# Nanobody mutations against PH0883

The target is the iron-sulfur cluster assembly SufBD family protein PH0883 from Pyrococcus horikoshii.

Target sequence: MLLNGEDGSMTIKINHVKEYEALVEIYKKEGLDTSLFGNRIAAIIISGDKIIGLNSVPGVKIRGEEVENGVKADIEIADNVKLPFPIHLCTGYLRSEGYQKVIFNIKIGKNSIVKFTSHCIFPYAKDFSHEALTSIKVGENSWVSYEDEHIHGEGVRMISKTEIELNKNARYTGKFSLTKHRAKELKLEMIANLGERSVLELESKVKAVKDDSVEVREVAYLKGAYSRANLKSTVIAFDEARANVVNEAYGFGDYAKGHVECHEIVKGNADVQTVPLLRVKNDKAELTHEASIGRINEAQLMQLMAKGLTDEEATELIIRGLLGEY

Starting nanobody, numbered sequentially along the chain: EVQLVESGGGLVQPGGSLTLSCAASGFTFSSYALGWYRQAPGKKRELVAGITSGGTTVYMESVKGRFTISRDNAKNSVYLQMNSLRAEDTAVYYCAAKLWYRGSWDYWGQGTLVTVSS

Every structure and outcome here is a computed prediction, not a laboratory measurement.

## The CDR3 aromatics

Step 1 puts E61D and W100F in the binder, which weakens predicted binding. Framework position 61 has no lasting target contact with either acid. In CDR3, Trp100 lies against the target's Lys267, Ile296, Glu298 and Leu301, whereas phenylalanine reaches only Glu298. Neighbouring Tyr101 also loses its backbone hydrogen bond to target Lys267. The smaller ring probably fails to span this surface, though it is not tested alone. Neither mutation is kept.

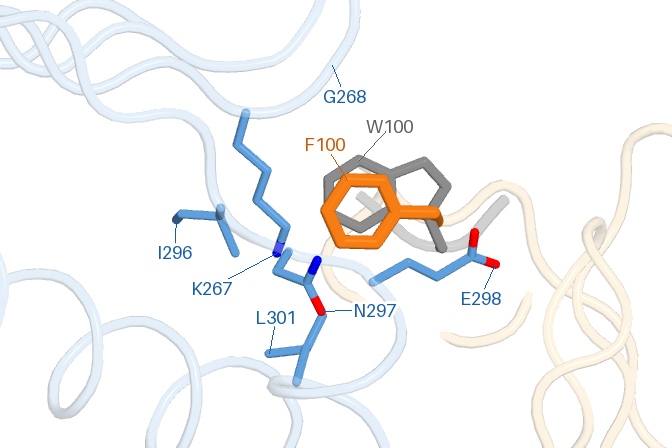
W100F near target Lys267, Ile296, Glu298 and Leu301, with the old side chain gray, the new one orange and target residues blue. The close-ups each come from a single predicted structure, whose polar contacts are dashed; some don't hold up in repeat predictions, and the text doesn't count them.

In step 2, with T52F, W100Y and Y101H, the binder is predicted to bind far less tightly. Beforehand, Thr52 in CDR2 touches target Glu298 and Ala299, and Tyr101 rests on target Asp239, Lys267 and Gly268. The mutant cannot be placed reliably on the target, so its contacts cannot show which mutation is responsible. The starting design stays.

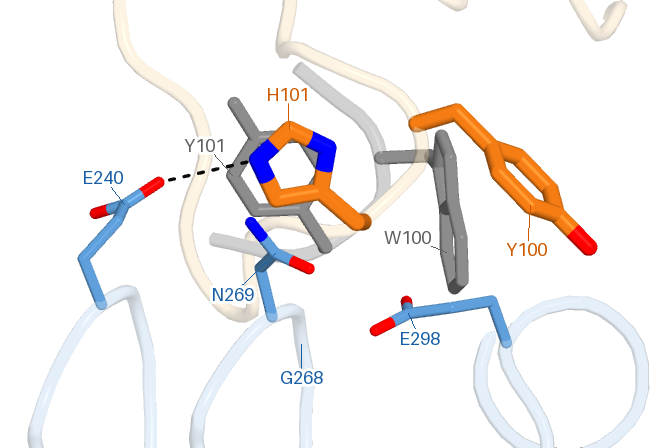
Y101H and W100Y, with the old binder overlaid on the new pose, beside target Glu240, Gly268, Asn269 and Glu298.

## The framework and the far end of CDR3

When E61D, K64E, G103P and S104G are modelled in step 3, the complex is slightly stabilized. Asp61 forms a salt bridge with target Lys307, while position 64 stays out of contact. Gly103 only grazes target Asp311, but proline there sits against target Glu312. Gly104 adds a backbone hydrogen bond to Asp311 that serine lacks. A rigid proline beside a flexible glycine may reshape the loop, but no single mutation can be credited. All four are carried forward.

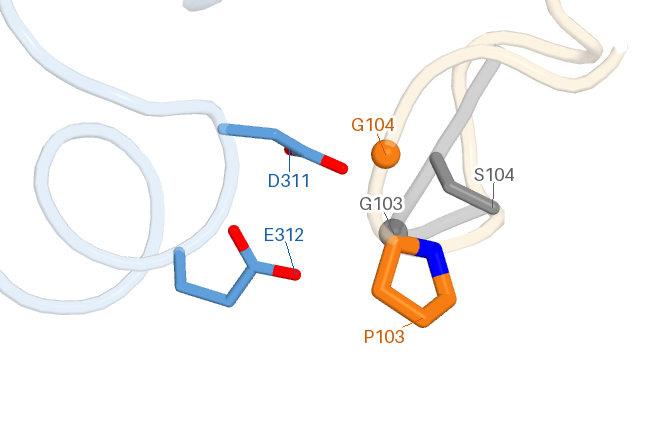
G103P and S104G beside target Asp311 and Glu312.

Step 4, R102K with G104N, leaves predicted binding about as it is. Arg102 only brushes target Asp239 and Asp311, whereas lysine forms salt bridges with Asp239 and Glu240. Elsewhere, binder Tyr59, Trp100 and Tyr101 gain contacts. Asn104, however, gives up the backbone bond to Asp311, so gains and losses may cancel. The pair is dropped.

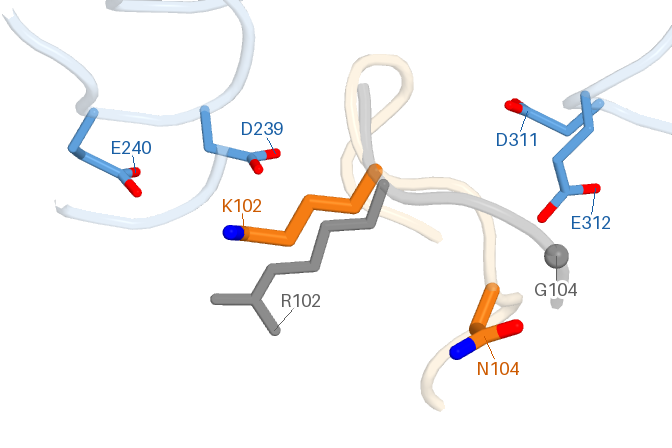
R102K and G104N with target Asp239, Glu240, Asp311 and Glu312.

## CDR1 and its surroundings

With A33T and E64K in step 5, the binder is expected to hold about as tightly as the best design so far. Threonine keeps alanine's contact with target Met302 and adds a hydrogen bond to Glu298. Binder position 64 makes no steady contact with either charge. Neither mutation is retained.

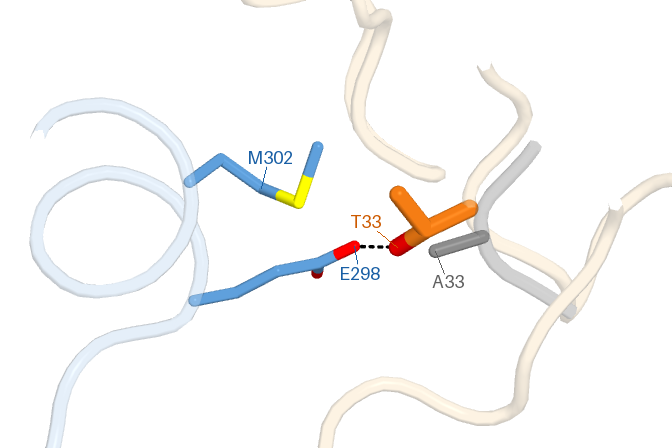
A33T beside target Glu298 and Met302.

When step 6 models A33T alone, the complex is essentially unaffected. The same hydrogen bond to target Glu298 appears. A hydroxyl must shed water to make such a bond, which may offset the benefit. Ala33 stays.

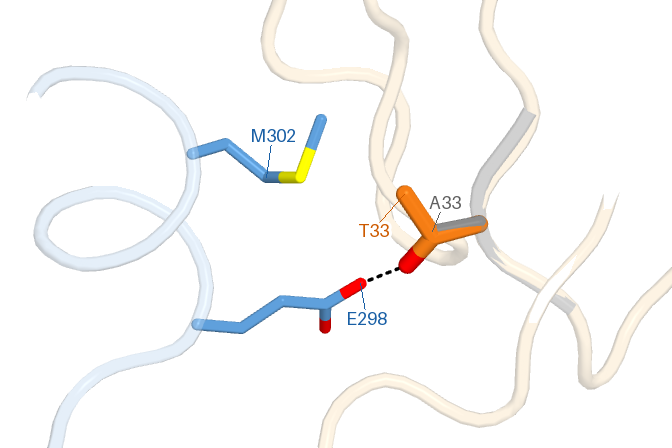
A33T with target Glu298 and Met302.

Step 7 introduces S31K and L99I, which strengthen predicted binding. Neither position holds a target contact before or after. Instead, binder Trp100 gains contact with target Leu301, and binder Tyr101 meets target Asp239 and hydrogen-bonds to Glu240. Branched isoleucine may steady the adjoining aromatics, or lysine may complement the acidic surface from a distance. Both mutations join the best design so far.

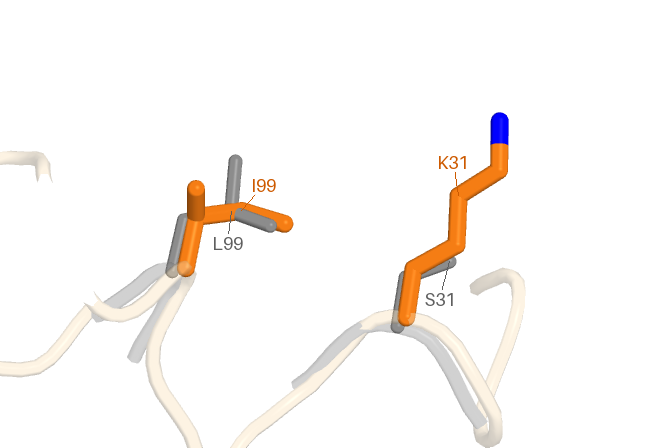
S31K and L99I, with no target residue near enough to draw.

## Around target Glu298

With S53R in step 8, the modelled binder binds about as tightly as before. Ser53 in CDR2 bonds to target Glu298 through both backbone and side chain. Arginine keeps the backbone bond, lies along Glu298 and forms a salt bridge with it. Binder Val58 and Pro103 gain contacts, while Ala33 loses target Met302. The exchange seems even, and serine stays.

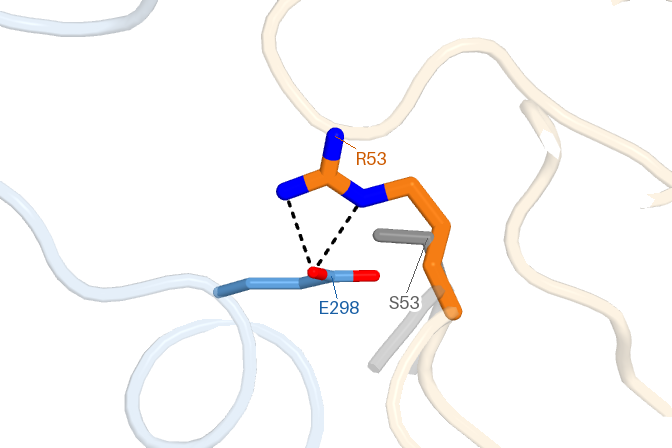
S53R beside target Glu298.

Modelling A33T, S53R and I99L in step 9 leaves the complex about as stable. Thr33 and Arg53 both engage target Glu298, and position 99 still has no steady partner. Binder Trp100 loses target Leu301, which may counter the added polar contacts. None of the three is kept.

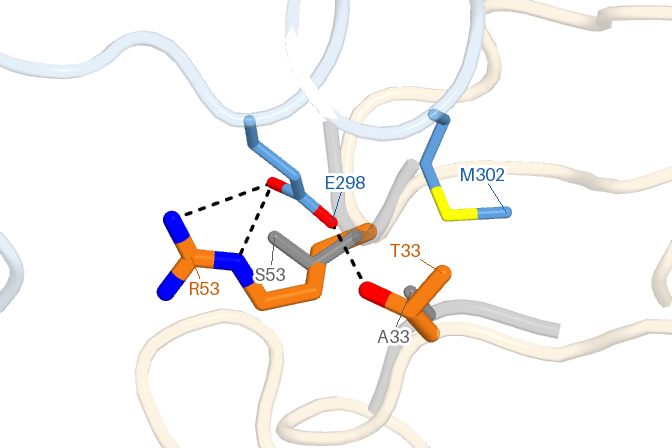
A33T and S53R with target Glu298 and Met302.

Step 10, A33S, makes little difference to predicted binding. Serine trades alanine's contact with target Met302 for a hydrogen bond to Glu298. Binder Pro103 gains target Glu312, while Trp100 again parts from Leu301. The hydroxyl seems to bring no net benefit, and alanine remains.

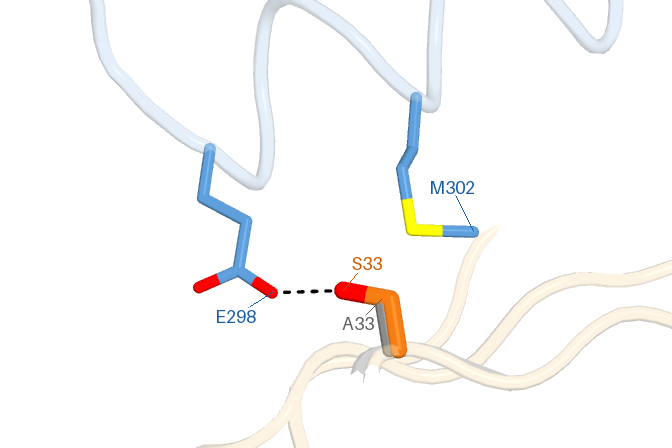
A33S beside target Glu298 and Met302.

With S53R and G104N in step 11, the binder is predicted to bind more tightly. Arg53 replaces serine's side-chain hydrogen bond to target Glu298 with a salt bridge and keeps the backbone bond. Asn104 loses glycine's bond to target Asp311, but Pro103 now settles against that residue.

Since S53R alone is neutral on this same design, G104N appears to help when Arg53 is present. It brings no net gain alongside R102K in step 4, and the contacts do not clearly explain the difference. Both mutations are carried forward.

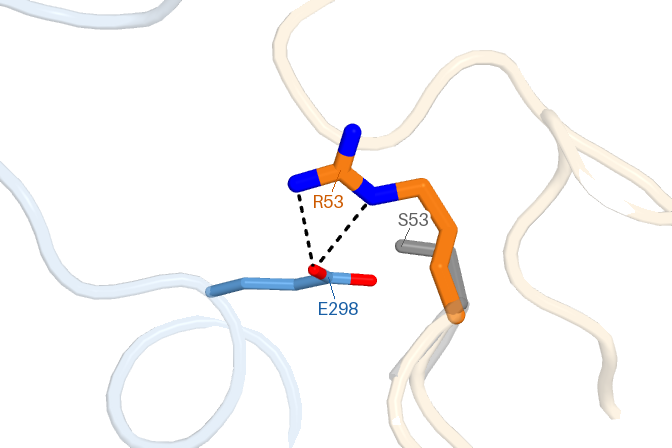
S53R with target Glu298.

## Along the target helix at Met302 and Gln303

When A33T, T56Y and I99L are modelled in step 12, the complex is destabilized. Tyr56 keeps threonine's contact with target Ala299 and adds packing and a hydrogen bond at Gln303. Thr33 engages target Glu298 and Met302. Despite these and other gains, three binder–target contacts disappear: Leu47 with Ala306, Thr52 with Ala299, and the Tyr59 backbone bond to Gln303. The bulky tyrosine may shift the binder on the helix, although it is not tested alone. The set is dropped.

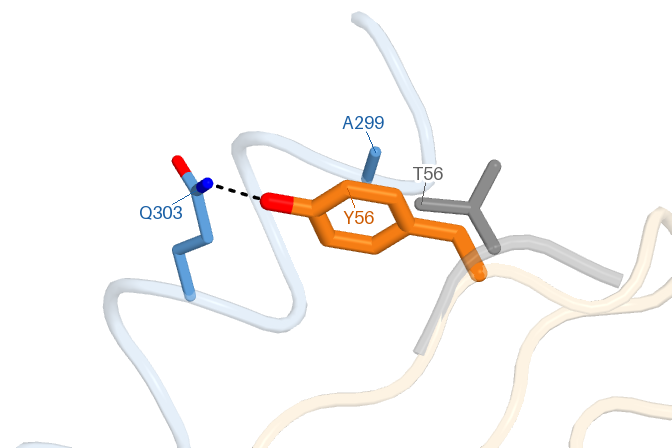
T56Y beside target Ala299 and Gln303.

Step 13, A33T alone, leaves predicted binding much the same. Ala33 now only skims target Glu298 and Met302, while threonine hydrogen-bonds to the first and rests on the second. Binder Arg53, Val58 and Tyr101 gain packing, but Tyr59 loses its bond to target Gln303. That loss alone is therefore unlikely to explain step 12. The mutation is not kept.

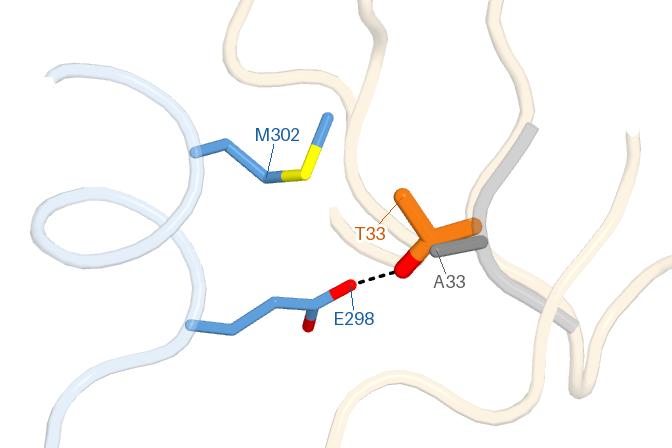
A33T next to target Glu298 and Met302.

With A33S in step 14, the binder is expected to bind about as tightly as the best design so far. Serine adds a hydrogen bond to target Glu298, and binder Arg53 and Val58 gain packing, but the Tyr59 bond is lost again. These effects may balance, and Ala33 stays.

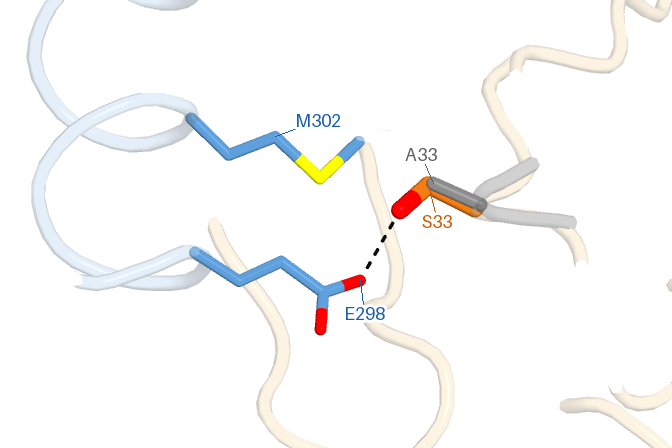
A33S next to target Glu298 and Met302.

## The whole interface

The overall best design comes from step 11 and differs from the start by S31K, S53R, E61D, K64E, L99I, G103P and S104N. It is predicted to bind far better than the starting nanobody, with moderate confidence in the modelled interface.

Final sequence: EVQLVESGGGLVQPGGSLTLSCAASGFTFSKYALGWYRQAPGKKRELVAGITRGGTTVYMDSVEGRFTISRDNAKNSVYLQMNSLRAEDTAVYYCAAKIWYRPNWDYWGQGTLVTVSS

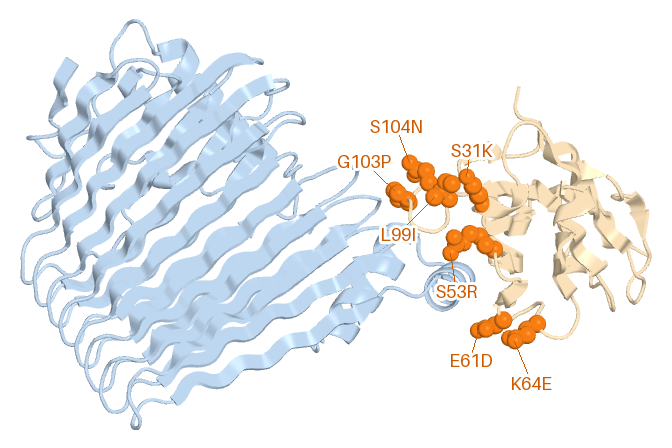
The final complex, with the target pale blue, the binder pale orange and side chains that differ from the start as orange spheres.

The predictions favor large aromatics in CDR3: Trp100 across target Lys267, Ile296, Glu298 and Leu301, and Tyr101 against the loops bearing Asp239 and Lys267. The favored design also matches the target's charges, pairing binder Arg53, Lys98 and Arg102 with Glu298, Asp311 and Glu240 respectively, and binder Asp61 with Lys307.

Along the target helix, it keeps compact threonines at binder positions 52 and 56 and hydrophobic Leu47, Val58 and Trp105. Lys31, Ile99, Pro103 and Asn104 are favored within combinations, although only the proline steadily touches the target.

The predictions argue against shrinking the CDR3 aromatics or placing bulky rings at 52 and 56, with the caveat that each was tried alongside other mutations. A hydroxyl at binder position 33 consistently adds a hydrogen bond without improving predicted binding, so alanine is enough there.